Editing a minibinder against LptC

The target was the LPS export ABC transporter periplasmic protein LptC from Candidatus Marinimicrobia.

Target sequence: MCKYLAIPILLSFLLACGQMETDETQASTQLPGTPDQESWNSEIYIDTQGRRAIIARADYLAQFNESNEIELVGNVKLDFFNEAGEHVSFLTADTGLVHQNRKWLEARQNVVVVSDSGITLRTDQLLWFESKNRIQTDRPIVLTTALDTLYGIGFESDANLENWTIRKPTGVTYREFSYE

Starting binder sequence: MRKRYRTMNFAEFLKRALQSEEAAEELGAKAEKDEDGEIEFSFEEDVEFFLANGELTFTIIEDEEE

Here is the predicted structure of the unmutated complex.
Amino acid sequence: MCKYLAIPILLSFLLACGQMETDETQASTQLPGTPDQESWNSEIYIDTQGRRAIIARADYLAQFNESNEIELVGNVKLDFFNEAGEHVSFLTADTGLVHQNRKWLEARQNVVVVSDSGITLRTDQLLWFESKNRIQTDRPIVLTTALDTLYGIGFESDANLENWTIRKPTGVTYREFSYE
Amino acid sequence: MRKRYRTMNFAEFLKRALQSEEAAEELGAKAEKDEDGEIEFSFEEDVEFFLANGELTFTIIEDEEE
């Protein structure tokens, strides 16, 4: 497998000599960045310590053996499970990346997490780390409960959105109190 | 100790923080209720939240000075 890729330096040579190495088979395994395995409308399972942690689905999945990565493109959906094997939340996004050896996952663009208890998190980028079994981002977030809307820049949580930290949060709420 | 943790039910927090600016400052926060009943709040510190049975609880982590 040739490891040629469309780096800017190589692109200048490709552009100058682009017709020599411009393969019409860009969907084949002969080009740099060509996946070793592709699938459409399919899913992968991410297990931790012998237990199902995540089921990932997307319109397009591309596996790259050289980097041990799986690229997820289009209507990405992740289903999260707890240590008892129970479903706890799902995530949707436009794209994702699973790094198998380093045991982390990234979701990008229009990221929404909905817990089974009804908490919603919205952001533009979110990371999941197997070692911590937590999700986090340094990006702006909006978190919505049944009564409250919270904002912050920086967020870390368990995958079920039951325990989470926001840096200097702000928010709004409509709550009524009894002053008996 | 070097860090102090204060844990409070969020509804109780809002009740106390809306009593006065001084009460809110003691909680490291601000809270204001507008004419439509919407409460705006903010915290000066990082806050950990815990949700169980629809009830929101939070913990403020404070550095304690000698």

Every structure and effect described here came from a computational prediction rather than a measurement.

Round 1 changed the binder's Phe41 to Thr and Leu51 to His. In predicted binding, a large advantage went to the parent, meaning the best design so far. The parent's Phe41 lay against target Leu150 and the stretch from Thr170 to Thr173, while its Leu51 touched target Ile119. The variant could not be placed reliably. A small polar threonine probably could not cover the same surface as the ring, although the two edits were not separated.

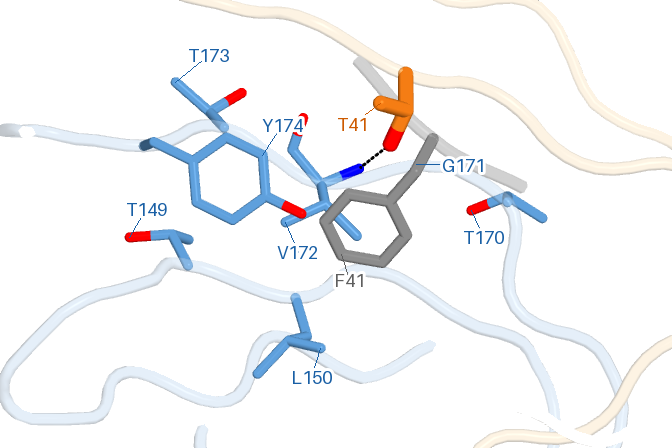
Binder Phe41 to Thr, with the old side chain gray, the new one orange and target residues, including Leu150 and Thr170 to Tyr174, blue. Only one of the repeated predictions is pictured each time, with dashes for its possible hydrogen bonds; the text counts only contacts that most of the models share.

Round 2 changed Ala11 to Glu and Glu48 to Trp, and the variant was predicted to perform worse than the parent. Glu11 reached target Phe177. Glu48 had hydrogen-bonded to target Asn163, whereas tryptophan lay along target Thr165 to Arg167, and binder Val47 switched its backbone partner from target Ile166 to Lys168. The bulky ring may have shifted the strand without repaying the lost polar contact.

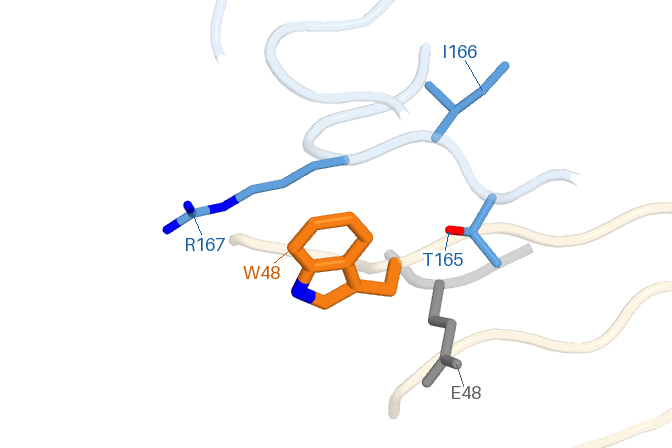
Binder Glu48 to Trp beside target Thr165, Ile166 and Arg167, with the parent overlaid on the new pose.

Round 3, Ala11 to Leu with Glu40 to Gln, was predicted to roughly preserve affinity, and the parent was retained. Leucine rested against target Arg175, which alanine had only grazed, and glutamine touched target Val172 just as glutamate had. The charge at binder position 40 therefore seemed to matter little.

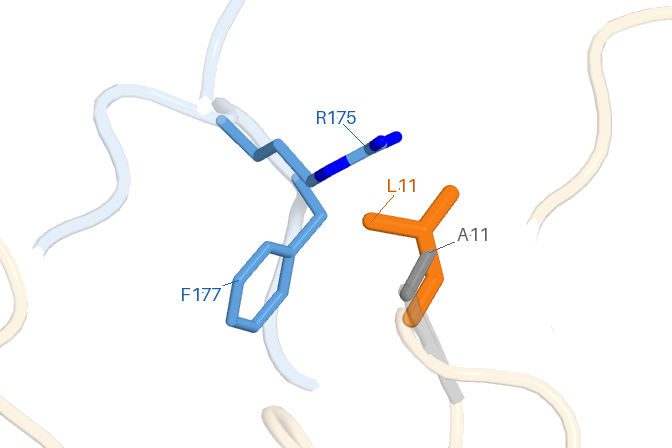
Binder Ala11 to Leu near target Arg175 and Phe177.

Round 4 set Phe43 to Met, Glu45 to Ile and Phe49 to Leu against the parent, and predicted binding favored the parent. Met43 lost the packing and backbone hydrogen bond that phenylalanine had made with target Pro169, and Ile45 found no lasting partner. Leu49 still reached target Leu150, Trp164 and Pro169, but may have filled that hydrophobic patch less fully than a ring.

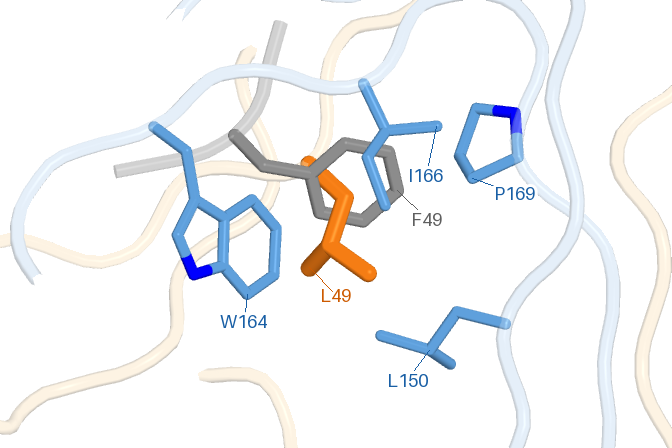
Binder Phe49 to Leu among target Leu150, Trp164, Ile166 and Pro169, with the parent overlaid on the new pose.

Round 5 changed Phe41 to Tyr, Phe43 to Trp and Leu51 to Tyr, and the modelled variant performed worse than the parent. Tyr41 no longer reached target Leu150, and Trp43 only brushed target Pro169, although Tyr51 gained contact with target Trp164. Enlarging the aromatics at binder positions 41 and 43 appeared to loosen their fit.

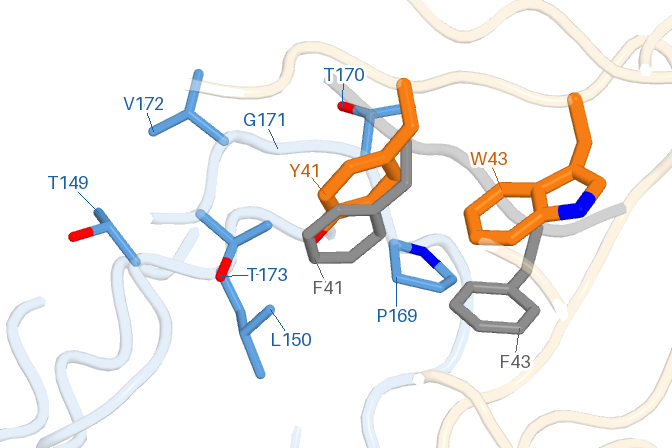
Binder Phe41 to Tyr and Phe43 to Trp near target Leu150 and Pro169 to Thr173.

Round 6, Lys15 to Glu with Glu45 to Val, was expected to leave affinity about level with that of the parent, which stayed. Glu15 kept the contact with target Phe177 but lost lysine's hydrogen bond to the backbone of target Ser178. Val45 gained a backbone bond to target Lys168. These changes may have offset each other, or both may have been minor.

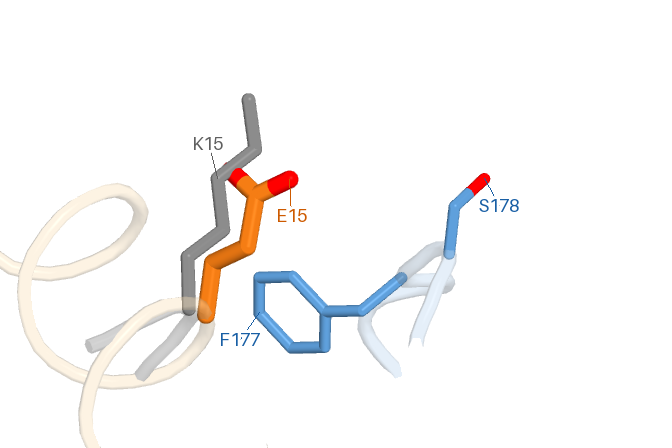
Binder Lys15 to Glu beside target Phe177 and Ser178.

Round 7 changed Asp46 to Tyr and Leu56 to Asp, and the parent held a large advantage in computed binding. Asp46 had touched target Arg167 and hydrogen-bonded to the backbone of target Lys168, while Leu56 had leaned on target Trp164. No dependable arrangement emerged for the variant. Removing an acid beside basic residues and putting a charge into a hydrophobic contact were both plausible costs.

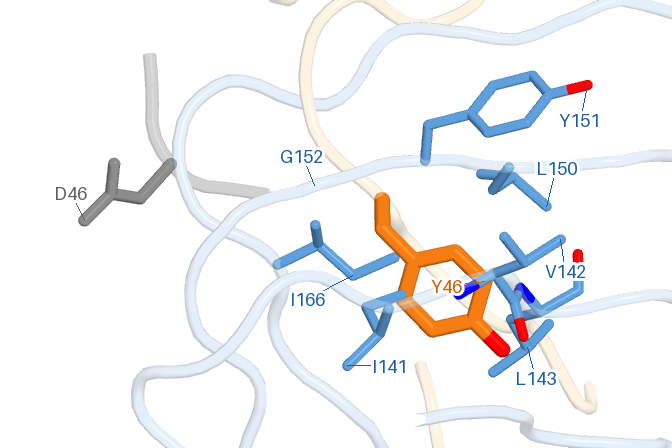
Binder Asp46 to Tyr, overlaid on the parent's pose, with target Ile141 to Leu143, Leu150 to Gly152 and Ile166.

Round 8 changed Glu40 to His, Phe41 to Ala and Asp46 to Trp, giving a variant predicted to perform far worse than the parent. Its position on the target was too uncertain to read contacts from. As in round 1, the ring covering target Leu150 and Thr170 to Thr173 was gone, and as in round 7, so was binder Asp46. Either loss could have contributed.

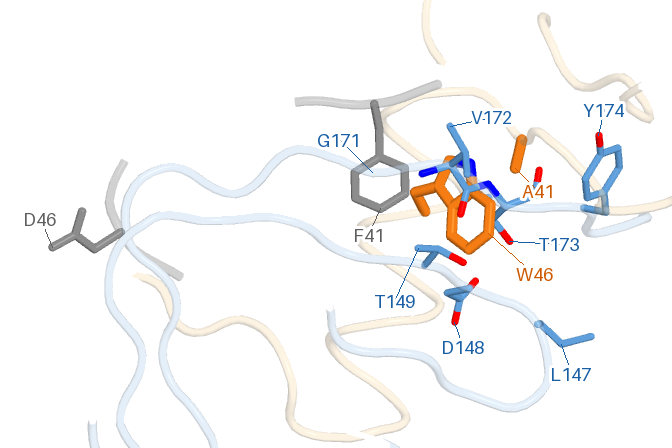
Binder Phe41 to Ala and Asp46 to Trp, overlaid on the parent's pose, with target Leu147 to Thr149 and Gly171 to Tyr174.

Round 9, Val47 to Ile with Leu51 to His, was predicted to enhance affinity, and both edits were carried into a new parent. Ile47 stayed on target Pro169 while its backbone bond moved from target Ile166 to Lys168. His51 gave up leucine's contact with target Ile119, but hydrogen-bonded to the backbone of target Glu162 and met target Trp164 through both packing and a backbone bond. Similar backbone shifts had accompanied losses in rounds 2 and 5, so the side chains probably mattered: isoleucine offered more nonpolar surface, and histidine a ring able to hydrogen-bond. The result also pointed to Thr41, rather than His51, as the likelier problem in round 1.

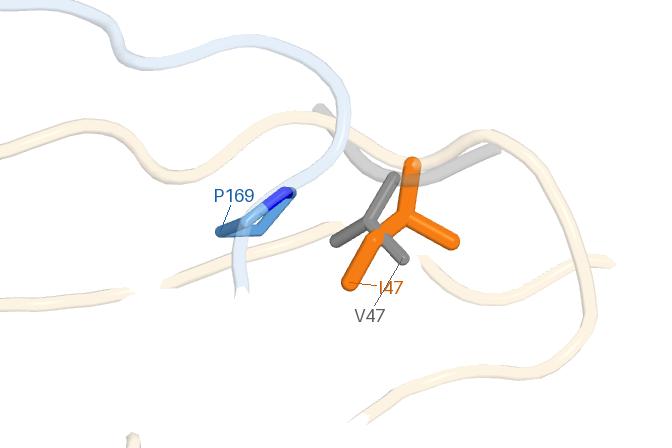
Binder Val47 to Ile beside target Pro169, with the earlier binder overlaid on the new pose.

Round 10 changed Glu38 to Ala, Phe41 to Tyr and His51 to Arg, and predicted binding strongly favored the parent. Ala38 kept target Tyr174 but lost Val172. Tyr41 retained the ring's contacts this time, so any cost of its hydroxyl was not evident. Arg51 lost histidine's bonds to target Glu162 and Trp164, suggesting that a long flexible chain suited this site less than a compact ring.

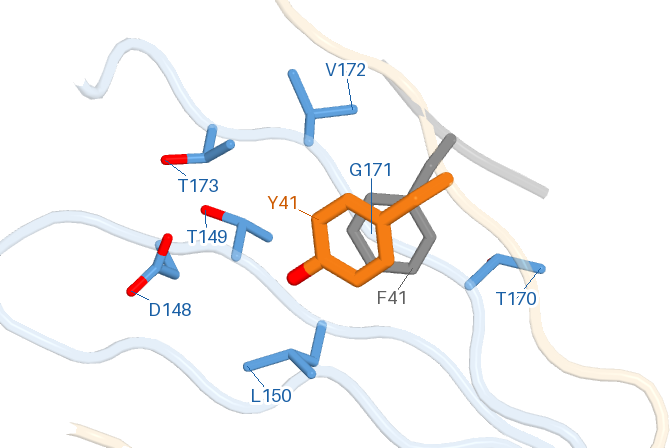
Binder Phe41 to Tyr near target Asp148 to Leu150 and Thr170 to Thr173.

Round 11 changed Ala11 to Asp, Glu38 to Ser and Ile39 to Val. The variant was predicted to perform better than the parent and replaced it. Where alanine had made no stable contact, Asp11 formed a salt bridge with target Arg175. Ser38 stayed against target Tyr174, which gained a hydrogen bond from binder Asp36. Val39 kept its backbone bond to target Thr173 but no longer packed there. The charge pair was an attractive explanation, particularly as the longer Glu11 had not formed it in round 2, but no variant isolated it.

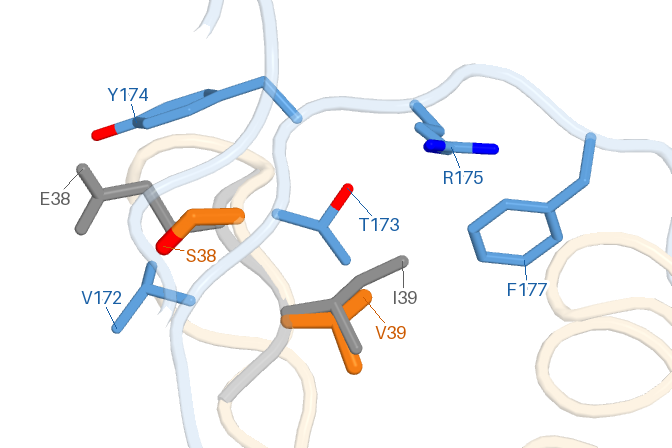
Binder Ile39 to Val and Glu38 to Ser beside target Val172 to Arg175 and Phe177.

Round 12, combining Lys15 to Glu, Ile47 to Ala and Phe49 to Leu, was predicted to reduce affinity sharply. Glu15 remained marginal, Ala47 still touched target Pro169, and Leu49 still reached target Leu150 and Pro169, so the local contacts explained little. The smaller side chains may have packed less snugly. Farther away, binder Asp11 and Leu14 both lost their hold on target Arg175.

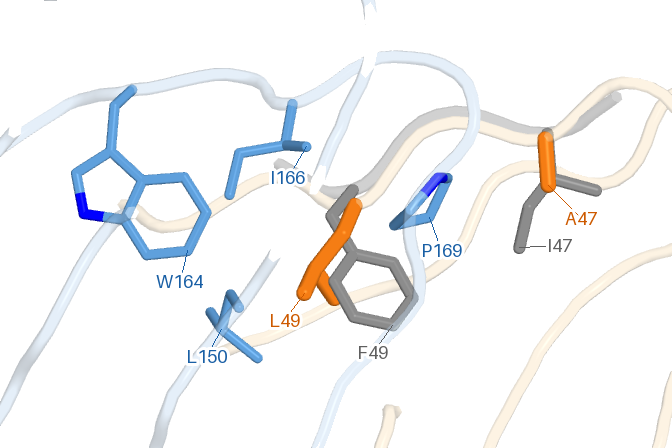
Binder Phe49 to Leu and Ile47 to Ala among target Leu150, Trp164, Ile166 and Pro169.

Round 13 changed Lys15 to Glu, Phe50 to Ile and Leu56 to Phe, and the parent came out far ahead in modelled binding. Glu15 met target Tyr179, and Ile50 kept the contact with target Thr165. Phe56 extended beyond target Trp164 to Arg175, while the salt bridges from binder Asp11 to target Arg175 and binder Asp46 to target Lys168 disappeared. The added bulk may have crowded the interface.

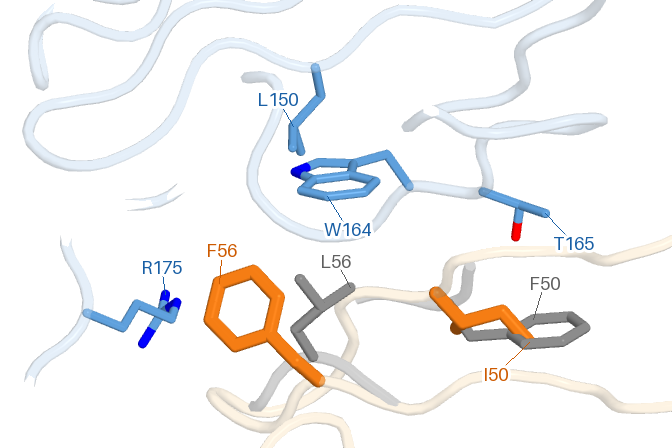
Binder Leu56 to Phe and Phe50 to Ile near target Leu150, Trp164, Thr165 and Arg175.

Round 14 changed Ile47 to Val, Phe50 to Ile and Ala52 to Lys, and in the prediction the variant fared far worse than the parent. Val47 kept isoleucine's partners, but Ile50 only skimmed target Thr165, and Lys52 hardly engaged the target. Binder Asp46 lost its salt bridge to target Lys168. Trimming two hydrophobic side chains may have unsettled this loop and strand.

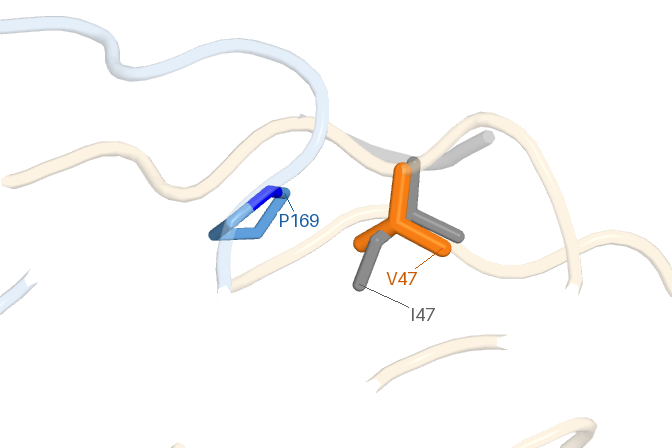
Binder Ile47 to Val beside target Pro169.

Round 15, Lys15 to Glu with Leu56 to Phe, was predicted to lower affinity greatly relative to the parent, so the loss in round 13 had not required Ile50. Glu15 touched target Phe177. Phe56 again reached target Arg175, which lost its contact with binder Leu14. Since Glu15 had been tolerated in round 6, crowding by Phe56 seemed the likelier cause, though that round had a different parent and a different accompanying edit.

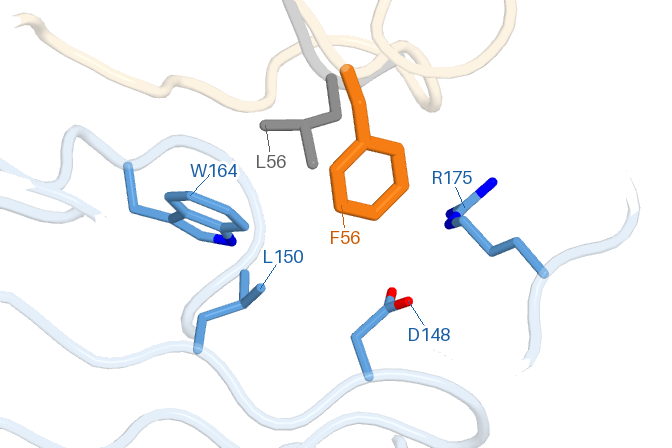
Binder Leu56 to Phe among target Asp148, Leu150, Trp164 and Arg175.

Round 16 changed Val39 to Asn, Phe49 to Thr and Ala52 to Ser, and the predicted binding advantage lay heavily with the parent. Asn39 preserved the backbone bond to target Thr173, and Ser52 stayed peripheral. Thr49 lost the ring's packing against target Leu150 and Pro169 along with the backbone bond to target Ile166. As in rounds 4 and 12, this patch appeared to favor a large nonpolar ring.

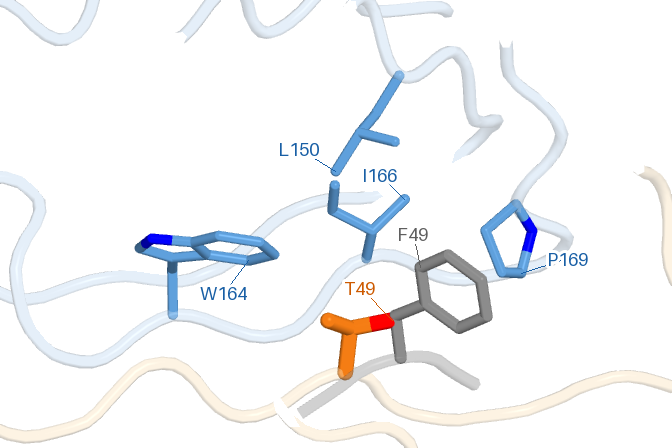
Binder Phe49 to Thr among target Leu150, Trp164, Ile166 and Pro169.

The best design overall came from round 11 and carried Ala11 to Asp, Glu38 to Ser, Ile39 to Val, Val47 to Ile and Leu51 to His. It was predicted to bind far better than the starting design, with a confidently modelled interface.

Final binder sequence: MRKRYRTMNFDEFLKRALQSEEAAEELGAKAEKDEDGSVEFSFEEDIEFFHANGELTFTIIEDEEE

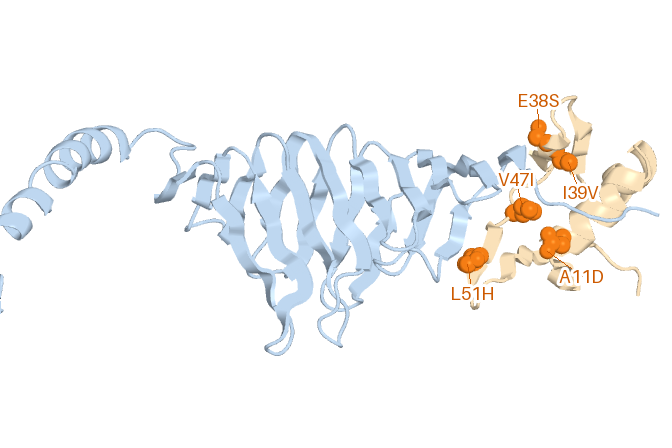
The whole final complex, with the target pale blue, the binder pale orange and side chains that differ from the start as orange spheres.

The predictions favored a binder that paired its backbone with the target between Trp164 and Thr173 and covered the neighboring hydrophobic surface. Binder Phe41 and Phe49 appeared to carry that interface around target Leu150, supported by Ile47 on target Pro169, Phe50 on target Thr165 and a medium-sized aliphatic Leu56 on target Trp164. Around this core, they favored histidine at binder position 51 by target Glu162 and Trp164, aspartates at 11 and 46 facing target Arg175 and Lys168, and compact residues at 38 and 39.

Because edits always came in groups, each of these preferences remained an inference. On that footing, the predictions argued against replacing either central phenylalanine, even with tyrosine at binder position 41 or leucine at 49, and against shrinking 47, putting a large aromatic at 46, arginine at 51, or a charge or a ring at 56.